Interviewer: The target is the pyruvate carboxyltransferase domain of CimA, a putative (R)-citramalate synthase from Methanosarcina acetivorans.

Target sequence: MRDGEQTPGVALTREKKLLIARALDEMRINVIEAGSAITSAGERESIKAVANAGLDAEICSYCRIVKMDVDHALECDVDSIHLVAPVSDLHIKTKIKKDRDTVRQIAAEVTEYAKDHGLIVELSGEDASRADPEFLKAIYSDGIDAGADRLCFCDTVGLLVPEKTTEIFRDLSSSLKAPISIHCHNDFGLATANTVAALAAGAKQSHVTINGLGERAGNASLEEVVMSLEWLYKYDTGIKHEQIY

Starting minibinder: GKYDPDKDPRDMRVDFGGRTYTFDQAVEMIMDNPDVVLTMAKVNANNDDQVVQIVQAFAAEVRRRRAQ

Structure prediction before any mutation:
């Protein structure tokens, strides 16, 4: 047996993920998304190392609505998956090349499959801000019926404004029986205001992502946006979402 | 806010959400909501090694304050 036979890139990425995951766990972060299990064997080794580090946090893998992604996540010993479905007509046609009814069926089937294997499932709508609201509610409802534990709304292109975000989350929260989180991209400088509007309308915060440490460097997480707004408005009074433009 | 690995991280100015905070203010924000720590580190780091270093600096101070 020879010491130091790990490839430098794989070893360095794994060690950085472990260091970050331990620090996050010491801060009592509830959910850590450690990567995407389908990406590579090296990524799976890194995710598995985090999942087996004895942390209190829930360790999560990103997955598409594909059973093979779930199978690879299971190989990593994760507690949960962030299961991401394309929900806008553009993404359904371009990314998965299917129709709405097929995406609903697949999302429900993969959710049930993951639940049957003991995973916690967060079902996310990618590009949800451009989705038909009734279709979005239908796929989320199908996911809940299939066993999804949590939901996530992703504004992939950052097109929401706070008033629209408030309307969407009030509607979702009144219609659905699972916690809903938001993921905003900061492409147009509105991610912070949209996050506050979503939280005021009943959204829940869900997790911290360490998937690909540089991968989302330009994107705001929900946590970044929420804390900026809550800190800025904490001492002024109750914040009404219509006051954030 | 720019992380300088040659300086005490407790003297760091932390950029977040378009504003700049002291290290102590940032730690208070993290203690109220630990979920922001990775984002704060990414905004103030020039590379992945610095992300790790900043997260560890925040975690150490949070841990120190909770032990009191």
């Amino acid at each position: 047996m020879r010491d130091g036979e790990q490839t430098p890139g794989v070893a360095l990425t794994r060690e950085k993920k472990l260091l970050i995951a331990r620090a996050l766990d010491e801060m009592r972060i509830n959910v850590i998304e450690a990567g995407s299990a389908i990406t590579s064997a090296g990524e799976r080794e890194s995710i598995k190392a985090v999942a087996n580090a004895g942390l209190d946090a829930e360790i999560c893998s990103y997955c598409r609505i594909v059973k093979m992604d779930v199978d690879h996540a299971l190989e990593c010993d994760v507690d949960s998956i962030h299961l991401v479905a394309p929900v806008s007509d553009l993404h359904i046609k371009t990314k998965i090349k299917k129709d709405r009814d097929t995406v609903r069926q697949i999302a429900a089937e993969v959710t049930e499959y993951a639940k049957d294997h003991g995973l916690i499932v967060e079902l996310s709508g990618e590009d949800a801000s451009r989705a038909d609201p009734e279709f979005l509610k239908a796929i989320y409802s199908d996911g809940i019926d299939a066993g999804a534990d949590r939901l996530c709304f992703c504004d992939t292109v950052g097109l929401l404004v706070p008033e629209k975000t408030t309307e969407i989350f009030r509607d979702l929260s009144s219609s659905l029986k699972a916690p809903i989180s938001i993921h905003c991209h900061n492409d147009f400088g509105l991610a912070t205001a949209n996050t506050v509007a979503a939280l005021a309308a009943g959204a829940k915060q869900s997790h911290v992502t360490i998937n690909g440490l540089g991968e989302r460097a330009g994107n705001a997480s929900l946590e970044e946006v929420v804390m900026s707004l809550e800190w800025l408005y904490k001492y002024d009074t109750g914040i009404k979402h219509e006051q954030i433009y | 806010g720019k992380y300088d690995p040659d300086k005490d991280p407790r003297d760091m100015r932390v950029d977040f959400g378009g504003r700049t905070y002291t290290f102590d203010q940032a730690v208070e924000m993290i203690m109220d909501n630990p979920d922001v720590v990775l984002t704060m580190a990414k905004v103030n780091a020039n590379n992945d090694d610095q992300v790790v270093q900043i997260v560890q600096a925040f975690a150490a101070e949070v841990r120190r304050r909770r032990a009191q």

Designer: Every structure and binding effect here is computed rather than observed.

Interviewer: Will D24A/Q50E let the binder engage the target more strongly?

Designer: No, it is predicted to bind about as strongly as the start. The pose shifts, but neither position, in the binder's first and third helices, steadily touches the target before or after.

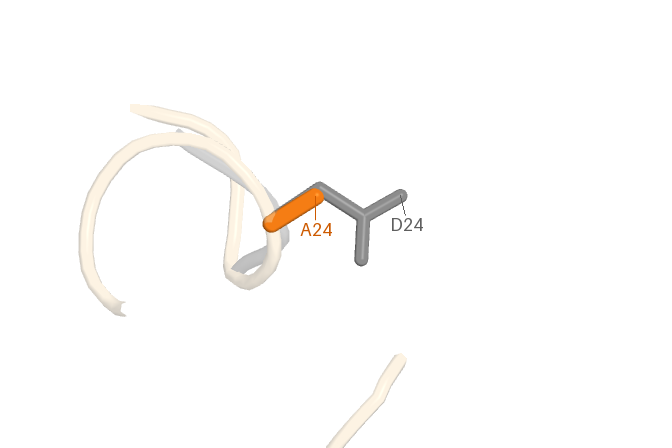
D24A, overlaid on the new pose, with the old side chain gray and the new orange; target residues, blue elsewhere, are too distant to appear. Each close-up shows one of several predicted models, with close polar atoms joined by dashes; the text goes by what most predictions agree on, which may be fewer bonds.

Interviewer: If we introduce D35R, should we expect improvement?

Designer: No, expect no meaningful change. In the second helix, arginine keeps aspartate's hydrogen bond to target Q205 and adds contacts with H207 and V208, without apparent benefit.

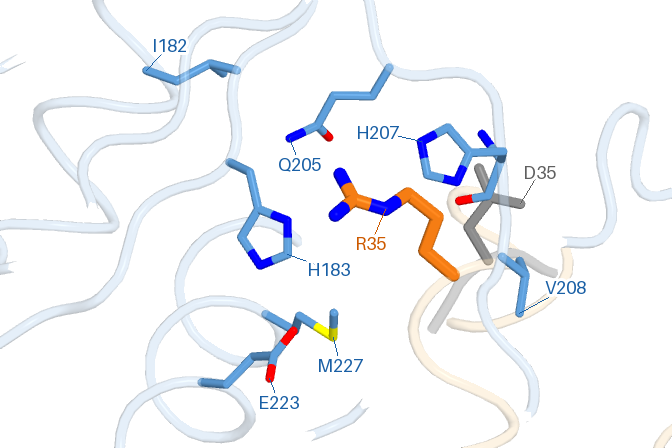
D35R with target Q205, H207 and V208.

Interviewer: How would you characterise the effect of D35S?

Designer: Favourable: predicted binding improves, making this the best design so far. Serine gives up the bond to target Q205 and only brushes T195 and S206 to V208. A small, neutral side chain may settle against this strand more easily than either charged one.

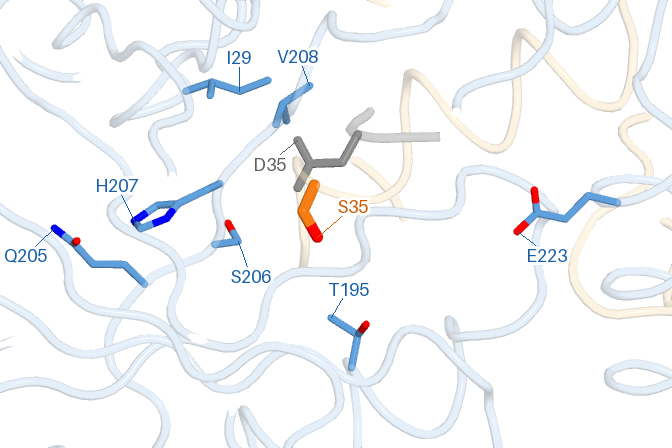
D35S with target T195 and Q205 to V208.

Interviewer: Will adding V36Y/N44E/V55I strengthen binding?

Designer: No, predicted binding stays about level. Binder Y36 trades a light touch on target T192 for packing against M227 and a hydrogen bond to E230. Binder I55 reaches target I20, while position 44 still has no steady partner.

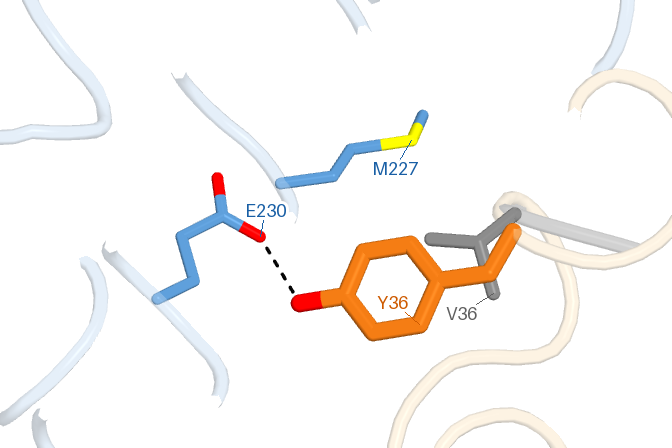
V36Y, overlaid on the new pose, with target M227 and E230.

Interviewer: Should we expect improvement from N46L/F58V/A59L?

Designer: No, expect a steep decline, with no reliable pose to interpret. Binder A59 originally rests against target A23 and M27, so leucine might crowd that helix. However, the loop mutation at 46 or the lost ring at 58 could also be responsible.

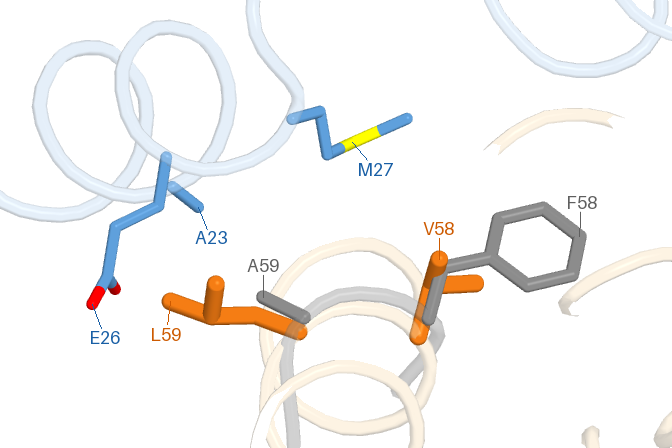
A59L and F58V, overlaid on the new pose, with target A23, E26 and M27.

Interviewer: What is the effect of N33Y/P34Y/N47Y?

Designer: Unfavourable: modelled binding suffers. Binder Y33 hydrogen-bonds to target S206, Y34 adds target M27 and L229 to proline's contact with I29, and Y47 reaches target I20 and I210. But the binder sits differently, suggesting that the earlier arrangement cannot accommodate all these rings.

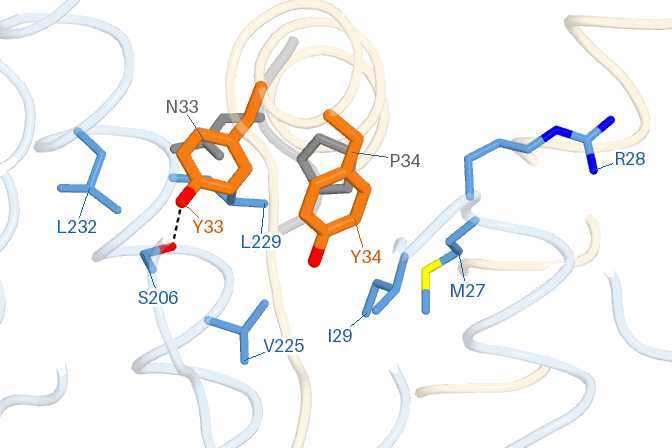
N33Y and P34Y, overlaid on the new pose, with target M27, I29, S206 and L229.

Interviewer: Will S35Q/V43R make the binder hold more strongly?

Designer: Yes, far more strongly in the prediction, and it becomes the best design so far. Binder V43 has no steady contact, whereas arginine reaches from the second helix to form a salt bridge with target E224 and hydrogen bonds to the backbone of G218 and N219. That plausibly outweighs the like charge of nearby target R216. Binder Q35 touches only lightly, though this variant cannot separate the two mutations.

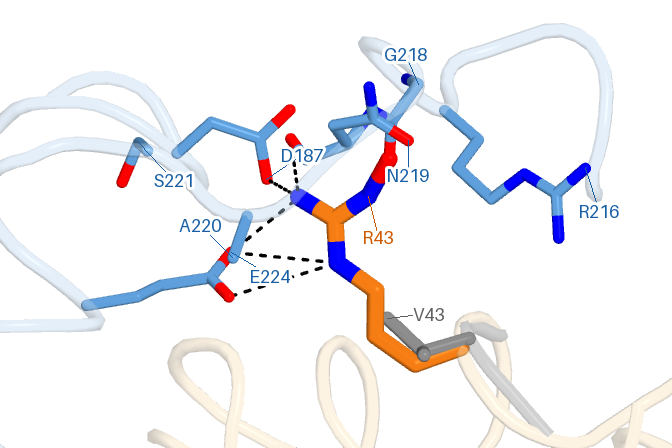
V43R, overlaid on the new pose, with target R216, G218, N219 and E224.

Interviewer: If we add L38M to that design, should it improve?

Designer: No, expect a large decline. In the second helix, leucine nestles against target V208 and I210. Methionine also reaches I20 and L24, but binder K42 loses its hydrogen bond to target N211 and its packing against R216. The longer side chain may disturb that neighbouring grip.

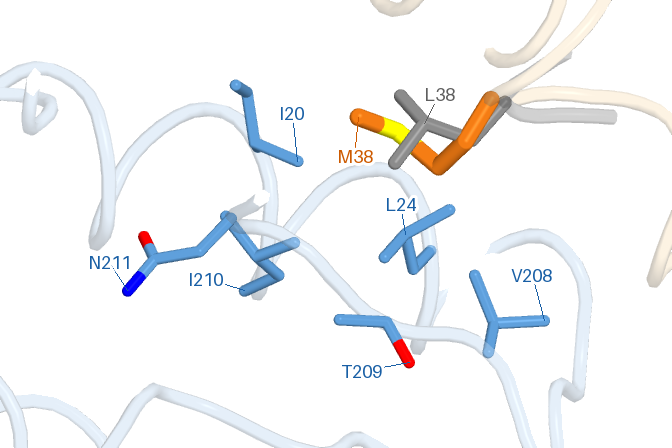
L38M with target I20, L24, V208 and I210.

Interviewer: Characterise the effect of D32R/K42Q/V55L.

Designer: Unfavourable: computed binding weakens. Binder residue 32 switches its salt bridge from target K234 to E230. Binder Q42 stays against target L213 and R216 but lacks lysine's bond to N211, and binder L55 reaches target I20. No single mutation can be blamed.

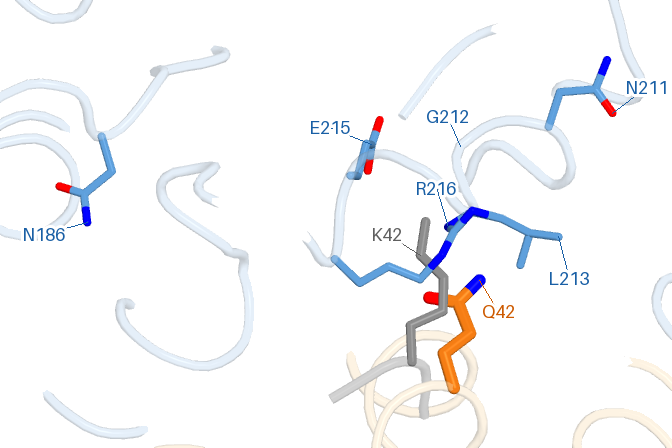
K42Q with target N211, L213 and R216.

Interviewer: Will Q35A/K42Q/N46D tighten the interaction?

Designer: No, it is expected to be about as strong. Binder position 35 remains a light contact, Q42 hydrogen-bonds to target N211, and loop residue D46 gains a salt bridge with target R2. Binder Y21 loses its bond to target S228, so gains and losses may cancel.

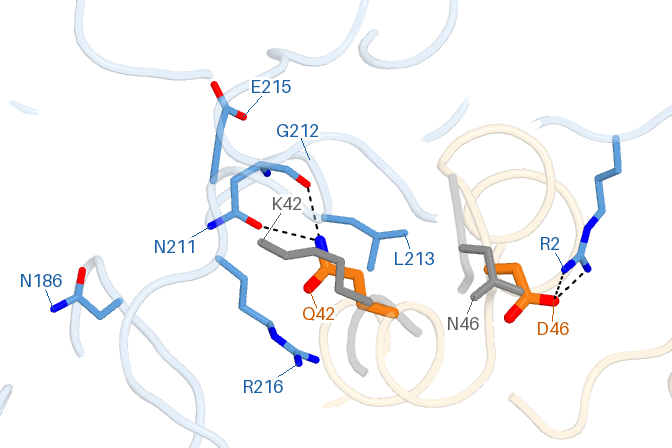
K42Q and N46D with target R2, N211 and L213.

Interviewer: Should we expect D32R alone to help?

Designer: No, expect much weaker binding. Aspartate in the binder's first helix pairs with target K234. Arginine instead lies against target W231 and puts a positive charge near that lysine. Swapping attraction for repulsion probably hurts in this pose, and binder K42 also loses its bond to target N211.

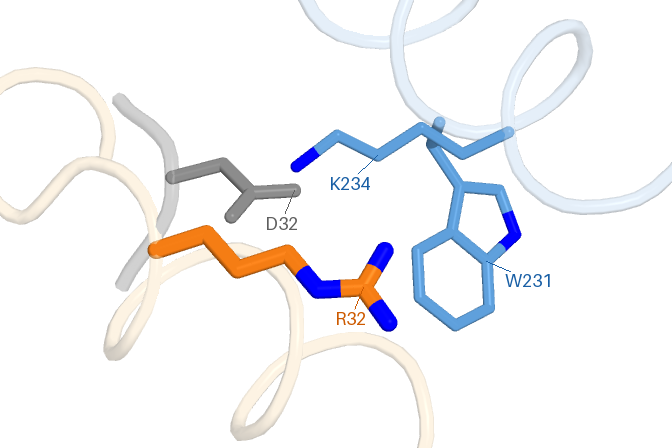
D32R with target W231 and K234.

Interviewer: How does G17Q/Q35A/K42Q affect binding?

Designer: Very unfavourably, by prediction. Binder Q17 hydrogen-bonds to target E224 and S228, which glycine only grazes, while binder Q42 bonds to target L213 and R216 rather than N211. The other two mutations are tolerated alongside N46D, so losing the flexible loop glycine is a suspect, though it is not isolated.

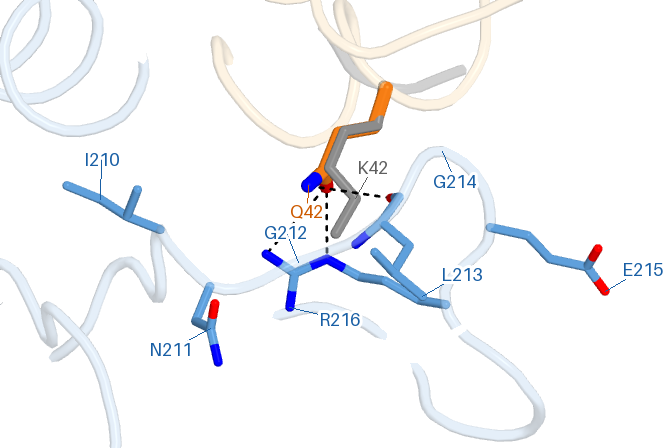
K42Q with target N211, L213 and R216.

Interviewer: Will R43L let the binder engage more strongly?

Designer: No, far less strongly in the model. Leucine rests against target A220 but cannot replace the salt bridge to E224 or the backbone bonds to G218 and N219. This stretch seems to suit a polar partner better than a hydrophobic one.

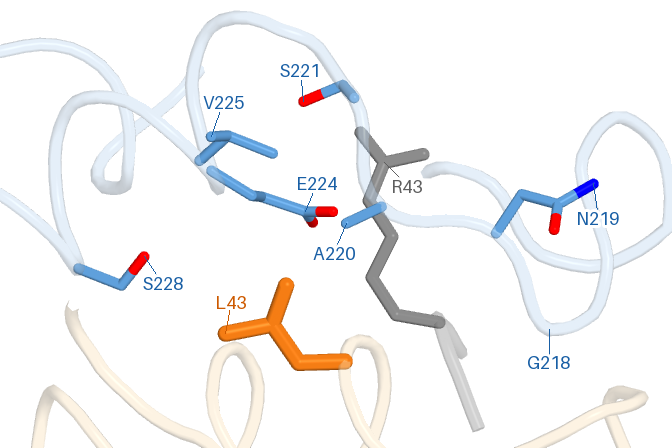
R43L with target G218, N219, A220 and E224.

Interviewer: If we introduce D32R/L38M/K42Q, should we expect improvement?

Designer: Yes, a slight improvement is expected, giving a new best design so far. In a shifted pose, binder R32 leaves target K234 and bonds through its backbone to Q205. Binder M38 lies against target I20 instead of V208 and I210, and binder Q42 hydrogen-bonds to the backbone of target N211 and G212. D32R and L38M are each very damaging alone, so the shift may relieve their separate problems.

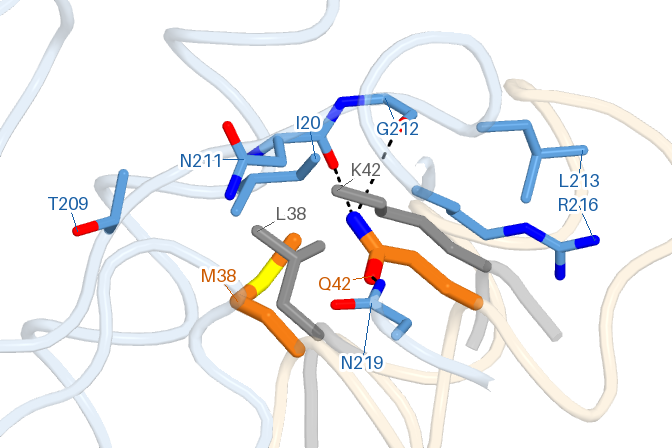
K42Q and L38M with target I20, N211, G212 and L213.

Interviewer: Characterise R43S in that design.

Designer: Neutral: predicted binding is essentially unaltered. Arginine here pairs with target E223, whereas serine merely grazes R216. Losing the salt bridge may be offset by less repulsion from target R216 and a new hydrogen bond between binder T39 and target N219.

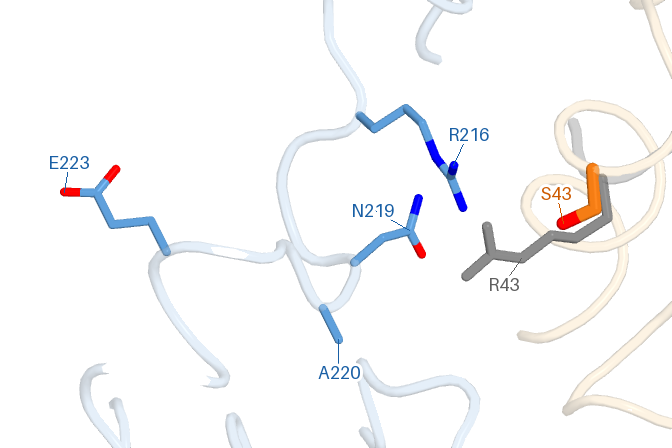
R43S with target R216, N219 and E223.

Interviewer: Will Q35A/T39E/N47D give stronger binding?

Designer: No, it is predicted to be about as strong. Binder A35 loses glutamine's bond to the backbone of target I182, E39 brings a like charge near target D187, and position 47 still only brushes target L213. New backbone bonds from binder G17 and G18 to target D187 through G189 may compensate.

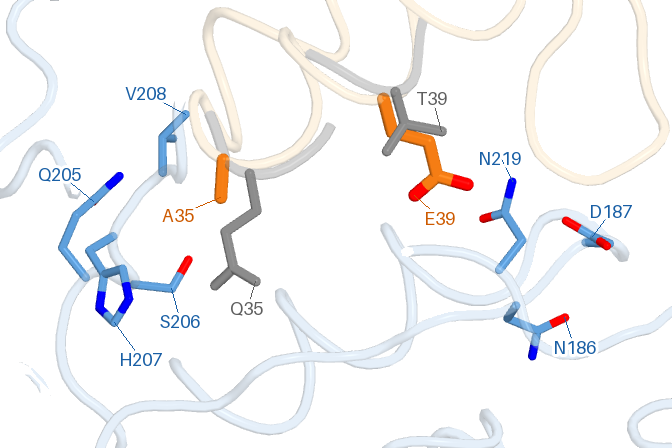
Q35A and T39E with target D187 and S206 to V208.

Interviewer: Should we expect V37A/Q42R to improve the binder?

Designer: No, expect a decline. Binder A37 still meets target M27, with less hydrophobic surface to offer. Binder R42 gains a salt bridge to target E215 and a backbone bond to I210, but abandons glutamine's contacts with N211, G212 and L213. Either mutation could account for the loss.

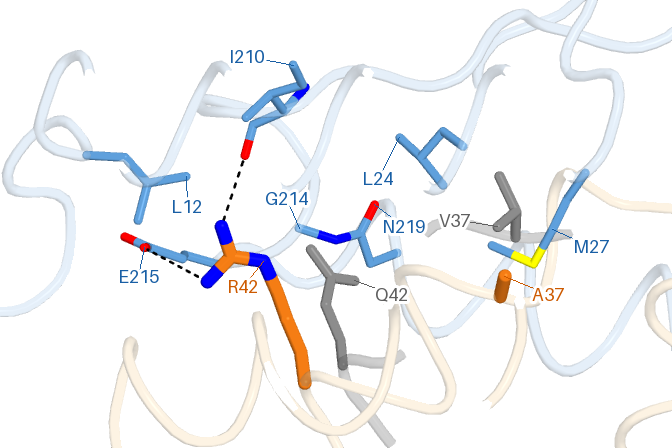
Q42R and V37A with target M27, I210 and E215.

Interviewer: Which design comes out best overall?

Designer: The one carrying D32R/D35Q/L38M/K42Q/V43R. It is predicted to bind far better than the start, with a confidently modelled interface.

Its sequence: GKYDPDKDPRDMRVDFGGRTYTFDQAVEMIMRNPQVVMTMAQRNANNDDQVVQIVQAFAAEVRRRRAQ

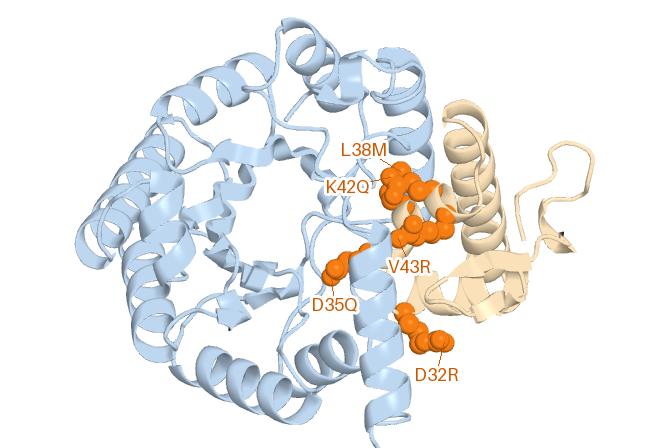
The final complex, with the target pale blue, the binder pale orange and side chains that differ from the start as orange spheres.

Interviewer: What does this target want from a binder?

Designer: The predictions favour hydrophobic packing along the target helix from K16 to M27, supplied by binder V37, M38, V52, A59 and V62. Flanking these, binder P34 meets target I29 and binder D49 pairs with target K16, though most of these positions are not varied alone.

On the target loop from N211 to R216, they favour a side chain at binder position 42 that hydrogen-bonds to target N211, with binder D48 and V51 against target L213. Binder position 43 does best with something polar: arginine reaches a target glutamate, and serine does about as well in the final background. Neutral residues suit binder position 35.

They disfavour leucine at binder position 43, tyrosines together at 33, 34 and 47, and the combinations that enlarge binder G17 or A59. Binder R32 and M38 are favoured only together with Q42, and then slightly, so these positions are best judged as a group. Extra contacts alone are a poor guide to predicted binding.